A phenylalanine on a beta strand, with charged residues on either side, marks the site studied here on ApaG, a Co2+/Mg2+ efflux protein from Gammaproteobacteria. The binder is a nanobody. Every structure and outcome below is a computed prediction, and real binding may differ.

Target sequence: MRTDYPIEIKVVVDYLLEESEPRDNYYVFDYHVFIYNNSDKDIKLLSRQWVITDGNGHKKEVKGSGVVGEQPCIKKEDMFKYTSTANFSTPVGSIYGQYTMQVMETGELFDAPILPFRLAVPGVLH

Starting nanobody: QVQLQESGGGLVQAGGSLRLSCAASGSSSRFTIYGWYRQAPGKQRELVAAITYSGNTIYANSVKGRFTISRDNAANTVYLQMNSLKPEDTAVYYCNVERTSIDGKHREYWGQGTQVTVSS

Predicted complex (target, then binder):
């Protein structure tokens, strides 16, 4: 029986003022994801499953192969970082979900959760 | 076609300071994140510090309070101020930049590295 692999995920969010138009309820964010493979195995990121919630509580599920157009192999004790963009019709929202990962040596699949993170225009507390 | 030019490495005594810089050229798009990594002989490369386009920073625990990352977005240049250097900071330091292209694909670029050696 195999336990979960020690995958650590950290997210940093940037509000993109120059790309946003608040008067049209259009808010754009970059989110930067740092994925640390703290295991002794090479791991491939195959797909993602997101639940996206806007400031009105409307939920949307997104599924996709890979991230940013690739399925990276994250070597043992190494990390992979990427940036992606999200937009909302509200000044706040949140995302959570998981990545489906594969152990390169064995083909074993497992999920690595990404805990909820908030995307908010600075100064908005919801 | 992005080219990275690192500078500022060298030999320094423990307790000393160095400032690394890395200029990125060959692109009209903004870079989304800049990073400094290091690799000591026989060890894996590790993230030292990163700074996003908007100025948010991440530091390795081993360098917090001693190193400061900064950037000049107009010049596409990232800096690493390294103070209170220790022998364990000895490594090749690599500049890394990230850009998202119009097609949404992630693009990552690495410098050739600059040696930092801290003598006791």
């Amino acid at each position: 029986m195999r336990t979960d692999y020690p995958i650590e995920i950290k997210v940093v969010v940037d509000y993109l003022l120059e790309e946003s138009e608040p008067r049209d309820n259009y808010y754009v964010f970059d989110y930067h994801v740092f994925i640390y493979n703290n295991s002794d195995k090479d791991i491939k990121l195959l797909s993602r499953q997101w639940v996206i919630t806007d400031g009105n509580g409307h939920k949307k599920e997104v599924k996709g192969s890979g991230v940013v157009g690739e399925q990276p192999c994250i070597k043992k004790e190494d990390m992979f970082k990427y940036t992606s963009t999200a937009n909302f019709s509200t000044p706040v929202g949140s995302i959570y979900g998981q990545y489906t990962m594969q152990v390169m040596e064995t083909g074993e699949l497992f999920d690595a959760p990404i805990l909820p993170f908030r995307l908010a225009v600075p100064g908005v507390l919801h | 076609q992005v080219q990275l030019q690192e500078s500022g490495g060298g030999l320094v005594q423990a307790g000393g300071s160095l400032r690394l810089s890395c200029a990125a050229s060959g692109s009209s798009s903004r870079f989304t994140i800049y990073g400094w990594y290091r690799q000591a002989p026989g060890k894996q490369r590790e993230l030292v510090a990163a700074i996003t386009y908007s100025g948010n920073t991440i530091y390795a625990n081993s360098v917090k309070g001693r190193f400061t990352i900064s950037r000049d977005n107009a010049a596409n240049t990232v800096y690493l101020q390294m103070n209170s250097l220790k022998p364990e900071d000895t490594a090749v330091y690599y500049c890394n930049v990230e850009r998202t292209s119009i097609d949404g694909k992630h693009r990552e670029y690495w410098g050739q590295g600059t040696q930092v050696t801290v003598s006791s």

Numbering runs sequentially along each chain, without an antibody scheme. Initially, the binder's I33, L47, A50 and I58 surround that phenylalanine, target F34. Its CDR2 loop hydrogen-bonds to target D14, and CDR3 reaches target K81 and T83.

## Trial 1: position 106

Binder H106, in CDR3, grazes target T83. Does H to L at position 106 confer improved recognition?

No; predicted recognition is essentially unaffected, and the starting design stays. Leucine only brushes target K81, so one marginal contact seems to replace another.

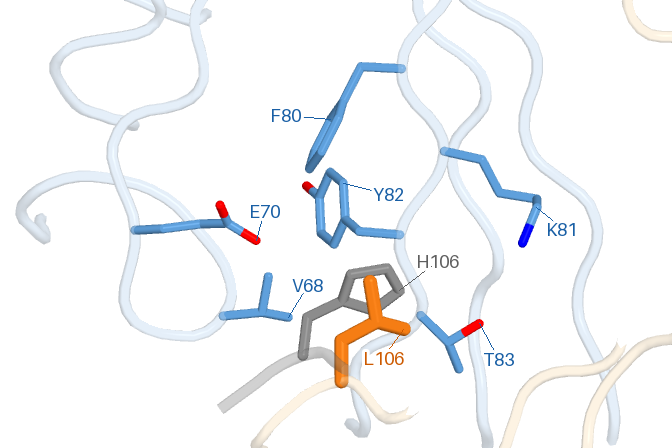
H to L at position 106 near target K81 and T83, with the old side chain gray, the new one orange and target residues blue. These views use one predicted model apiece and draw its polar contacts as dashes; some don't hold up in repeat predictions, and the text doesn't count them.

## Trial 2: positions 52, 58 and 106

In CDR2, T52 lies against target V12, D14 and H32 and hydrogen-bonds to D14, while I58 covers target K10, V12 and F34. H106 grazes target T83. With T to P at position 52, I to E at 58 and H to K at 106, would the complex be more or less stable?

Less stable, by prediction, and all three are dropped. No reliable pose emerges. Proline removes a hydroxyl and constrains the backbone, but its effect cannot be separated from the others.

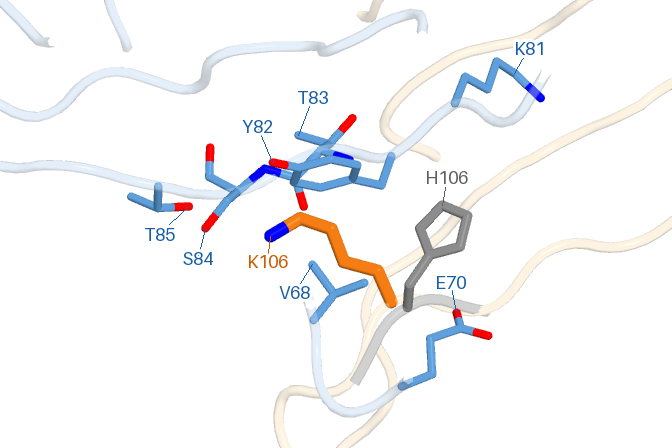
H to K at position 106, overlaid on the earlier pose near target K81 and T83.

## Trial 3: position 100

T100, in CDR3, makes only faint contact with target T83. True or false: with T to I at position 100, the binder holds less tightly than the best design so far.

False; it is predicted to bind more tightly, and the replacement is kept. Binder S54 gains a backbone hydrogen bond to target D14, while binder I33 leaves target F34. Isoleucine itself has no lasting target contact, so the gain has no direct explanation.

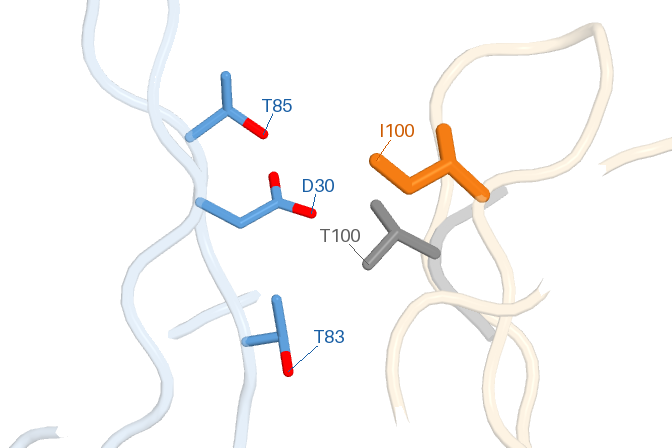
T to I at position 100, with target D30, T83 and T85.

## Trial 4: positions 32 and 58

T32, in CDR1, skims target D14, D30 and H32, and I58 rests on target V12 and F34. Do T to I at position 32 and I to D at 58 improve recognition?

No, predicted recognition worsens sharply, and neither is kept. The pose is uncertain. Extra hydrophobic bulk near aspartates, or a short acid against a nonpolar patch, could each be responsible.

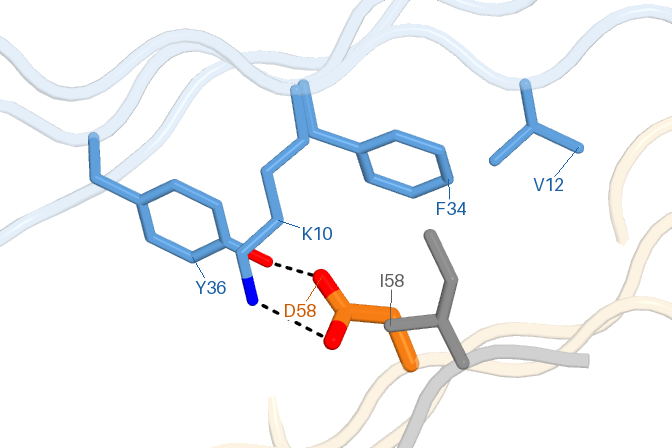
I to D at position 58, with target K10, V12, F34 and Y36.

## Trial 5: positions 53, 98 and 106

The backbone of Y53, in CDR2, hydrogen-bonds to target D14. In CDR3, E98 bonds to target T83, and H106 now packs against T83 and bonds to its backbone. Would Y to F at position 53, E to L at 98 and H to A at 106 make the complex more or less stable?

Much less stable in the model, so the set is discarded. All three hydrogen bonds disappear, which probably outweighs new contacts from binder I33 and Y37 to target K81.

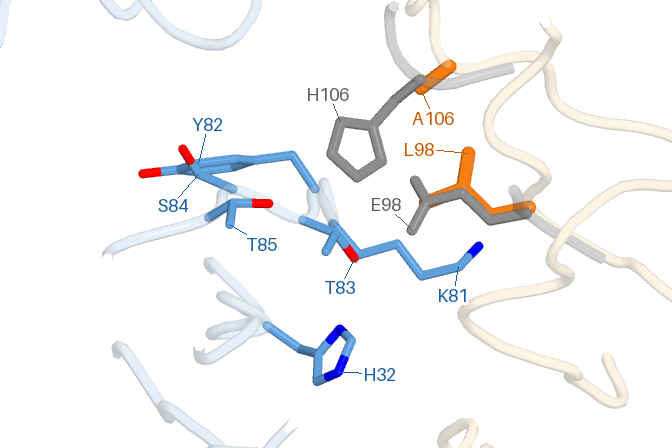
E to L at position 98 and H to A at 106, with target K81, T83 and T85.

## Trial 6: position 58

I58 sits on target V12 and F34. True or false: I to R at position 58 makes binding weaker.

True, predicted binding is far weaker, and isoleucine stays. The nanobody adopts a different pose in which arginine has no stable partner. A long cation plausibly fits poorly beside target K10.

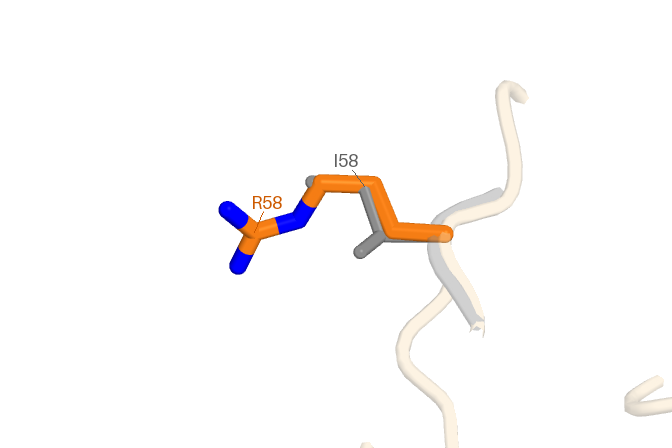
I to R at position 58, with the old binder overlaid on the new pose and no target residue near enough to draw.

## Trial 7: positions 30 and 52

R30, in CDR1, touches target L16 and forms a salt bridge with target D30. T52 bonds to target D14 and packs against H32. Do R to I at position 30 and T to D at 52 improve recognition?

No, computed recognition falls steeply, with no dependable pose, and both are rejected. Removing a cation and adding an acid may each be costly opposite these aspartates.

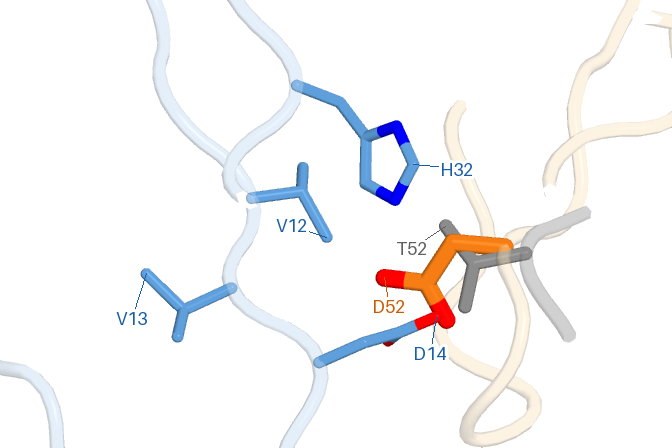
T to D at position 52, overlaid on the earlier pose near target V12, D14 and H32.

## Trial 8: positions 32, 53 and 54

T32 skims target D14, D30 and H32, while Y53 and S54, in CDR2, bond to D14 through their backbones. With T to L at position 32, Y to L at 53 and S to T at 54, is the complex more or less stable?

It is predicted to be far less stable, and none is kept. Threonine still bonds to D14, but L53 loses its bond, L32 only grazes D30, and binder H106 stops packing on target T83. The bulkier residues at 32 and 54 may crowd the interface, though no cause is isolated.

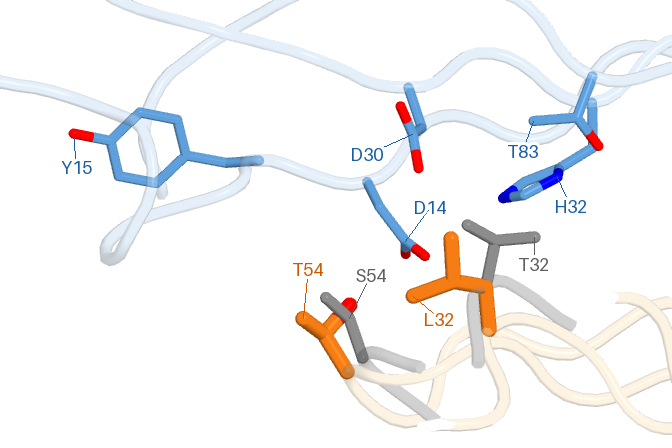
S to T at position 54 and T to L at 32, with target D14, D30 and H32.

## Trial 9: positions 33, 53 and 98

I33, in CDR1, packs against target H32, Y53 bonds to target D14, and E98 bonds to target T83. True or false: I to K at position 33, Y to I at 53 and E to H at 98 together weaken binding.

True, predicted binding is much weaker, and the set is dropped. No trustworthy pose is found. Adding a cation and removing an acid near target K81 is one possible cause.

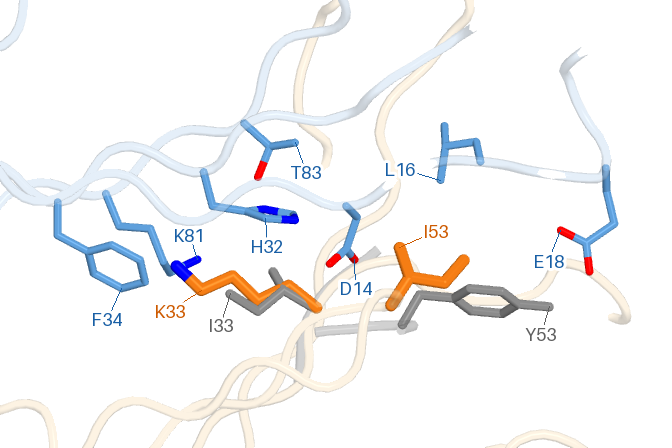
Y to I at position 53 and I to K at 33, overlaid on the earlier pose near target D14, H32 and K81.

## Trial 10: position 108

E108, in CDR3, forms a salt bridge with target K81. Does E to D at position 108 improve recognition?

No, modelled recognition worsens, and glutamate stays. Aspartate keeps the bridge, so the contacts do not explain the loss; its shorter reach might strain the geometry.

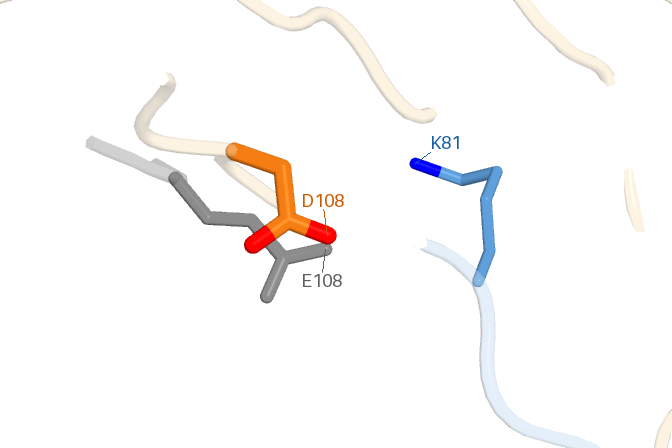
E to D at position 108, with target K81.

## Trial 11: positions 32, 58 and 102

T32 skims target D14, D30 and H32, I58 covers target V12 and F34, and I102, in CDR3, has no steady partner. Would T to S at position 32, I to E at 58 and I to R at 102 leave the complex more or less stable?

Much more stable, by prediction, and all three are carried forward. The pose shifts. S32 hydrogen-bonds to D30, while E58 forms a salt bridge with target K10, bonds to Y36 and packs against F34. R102 finds no partner. Binder I33 and Y37 engage target K81, and T52 releases D14.

Glutamate seems long enough to cover the ring and still reach the lysine. Yet it also appeared in trial 2, so context matters and credit belongs to the combination.

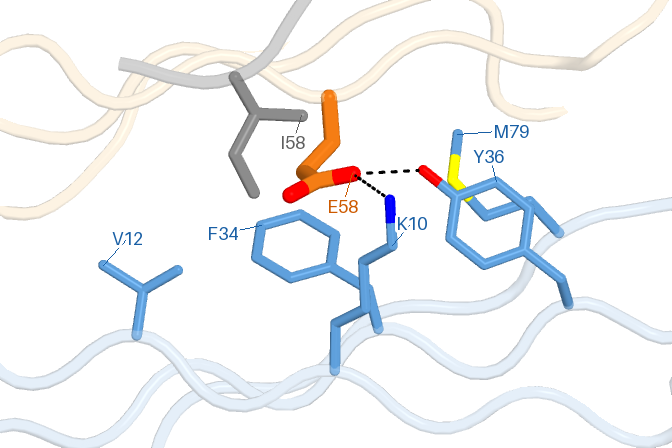
I to E at position 58, with target K10, F34 and Y36.

## Trial 12: positions 56 and 104

N56, in CDR2, rests on target V12, and G104, in CDR3, brushes target T85. True or false: N to V at position 56 with G to L at 104 binds less tightly than the best design so far.

False; predicted binding is tighter, and both are kept. Valine offers V12 a nonpolar partner. Leucine packs against target E19 and V28, and its backbone bonds to T85. Either could help by burying more hydrophobic surface.

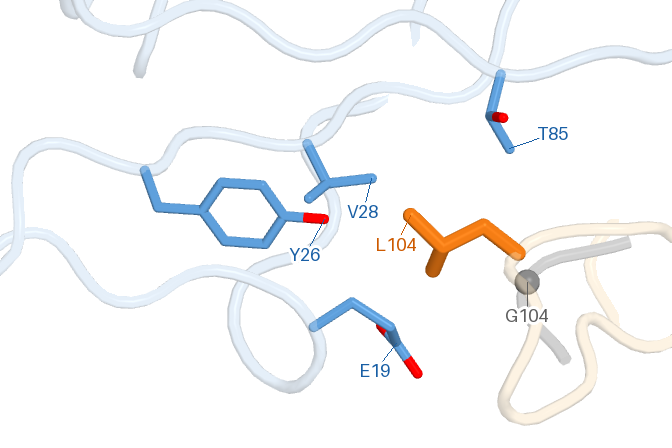
G to L at position 104, with target E19, V28 and T85.

## Trial 13: position 32

S32 hydrogen-bonds to target D30. Does S to A at position 32 improve recognition?

No, predicted recognition worsens, and serine stays. Alanine only skims target D14, D30 and H32. Since just a hydroxyl is removed, its bond probably contributes.

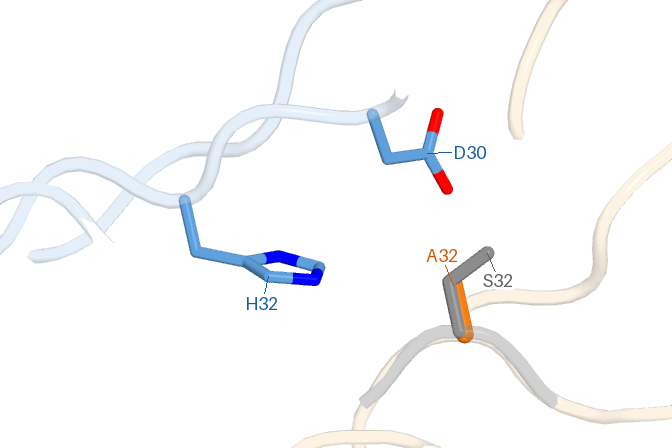
S to A at position 32, with target D30 and H32.

## Trial 14: positions 54 and 58

S54 bonds to target D14, and E58 engages target K10, F34 and Y36. With S to E at position 54 and E to K at 58, is the complex more or less stable?

Far less stable in the prediction, with no convincing pose, and both are discarded. Each would face a like charge, D14 or K10, so repulsion is a likely cause.

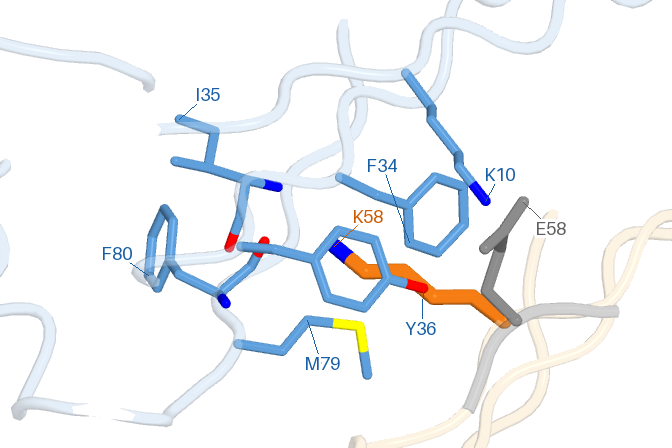
E to K at position 58, overlaid on the earlier pose near target K10, F34 and Y36.

## Trial 15: position 54

S54 donates a hydrogen bond to target D14. True or false: S to F at position 54 loosens binding.

True, computed binding is much looser, and serine remains. Phenylalanine hardly meets D14, binder S32 loses target D30, and CDR3 contacts rearrange. The ring's bulk may disturb the fit well beyond its own position.

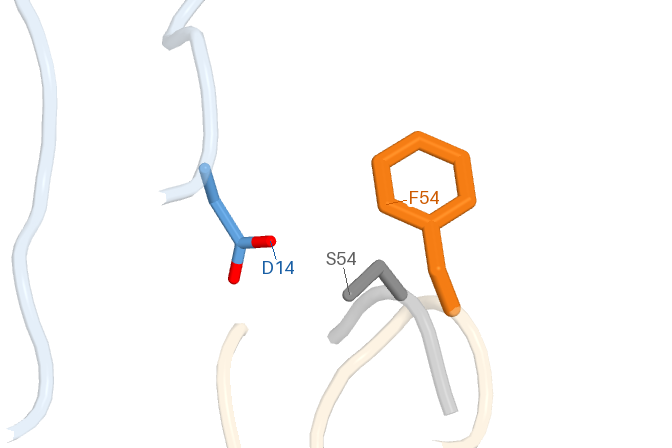
S to F at position 54, with target D14.

## Trial 16: positions 32, 52 and 59

S32 bonds to target D30, T52 packs against target V12 and H32, and the backbone of Y59, in CDR2, bonds to target Y36. Do S to R at position 32, T to N at 52 and Y to F at 59 improve recognition?

No, predicted recognition worsens greatly, and none is kept. Arginine forms a salt bridge with D30, but N52 leaves H32, F59 loses its bond, and binder I33 and S54 release target F34 and D14. One new bridge apparently cannot offset these scattered losses.

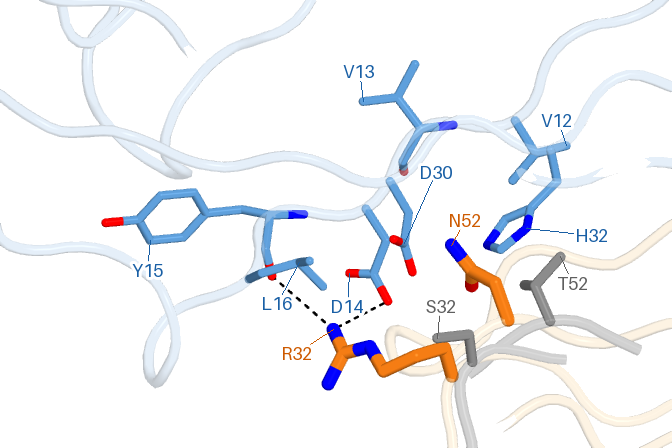
S to R at position 32 and T to N at 52, with target V12, D30 and H32.

## Trial 17: positions 54 and 100

S54 bonds to target D14, and I100 now lies against target E19 and T85. Would S to A at position 54 and I to L at 100 make the complex more or less stable?

About equally stable, as modelled, so the best design so far stands. Alanine loses the bond, and leucine keeps only E19. Compared with trial 15, this suggests that small size matters more than the hydroxyl at 54, unless leucine compensates.

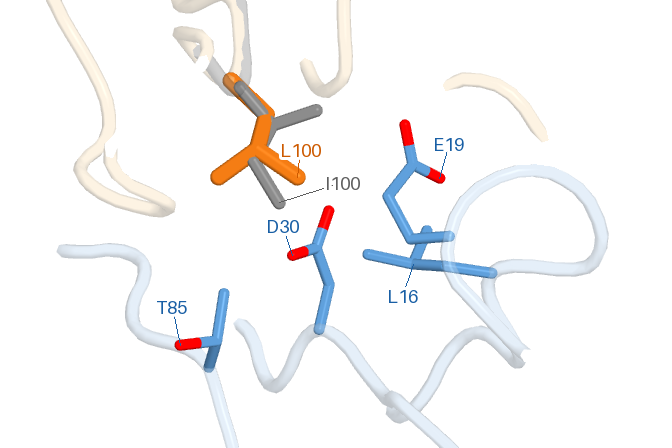
I to L at position 100, with target L16, E19 and T85.

## Trial 18: positions 32 and 106

S32 bonds to target D30, as does H106, which also packs against target T83 and S84. True or false: S to R at position 32 with H to N at 106 binds less tightly.

True, it is predicted to bind less tightly, and both are dropped. Arginine bridges to D30 and bonds to target T85, but N106 loses steady contact and binder L104 leaves target E19 and V28. Arginine may displace CDR3, or the histidine may be missed.

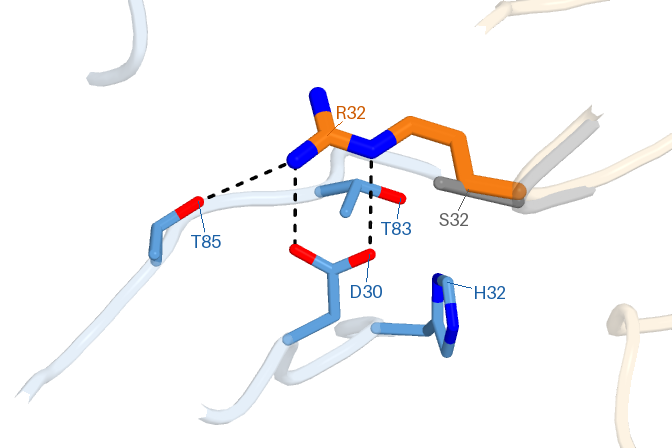
S to R at position 32, with target D30, T83 and T85.

## What this target wants

The overall best design comes from trial 12, and is predicted to bind far better than the start, with a confidently modelled interface. It carries S32, V56, E58, I100, R102 and L104.

Final nanobody: QVQLQESGGGLVQAGGSLRLSCAASGSSSRFSIYGWYRQAPGKQRELVAAITYSGVTEYANSVKGRFTISRDNAANTVYLQMNSLKPEDTAVYYCNVERISRDLKHREYWGQGTQVTVSS

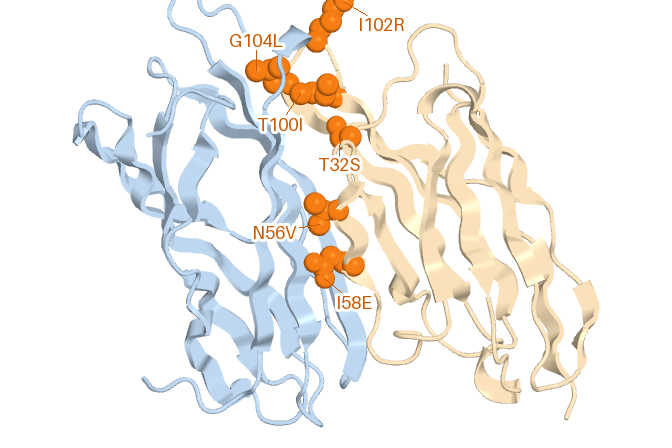
The final complex, with the target pale blue, the binder pale orange and changed side chains as orange spheres.

The predictions favor a nonpolar core edged with well-placed polar groups. Binder I33 and A50 cover target F34, while T52 and V56 cover V12. Binder Y37, N96 and E98 surround target K81 with polar partners, and glutamate is preferred over aspartate at 108.

Position 58 is best served by a long acid reaching target K10 and Y36. Position 32 favors a small hydrogen-bond donor for target D30, and position 54 a small residue beside D14. In CDR3, aliphatic side chains at 100 and 104 cover the patch around target E19, V28 and T85, with H106 meeting D30 and T83.

The predictions argue against a cation at 58 and bulk at 54. More tentatively, since these replacements came in groups, they discourage large residues at 32, acids facing target D14, and replacing binder T52, Y53 or E98.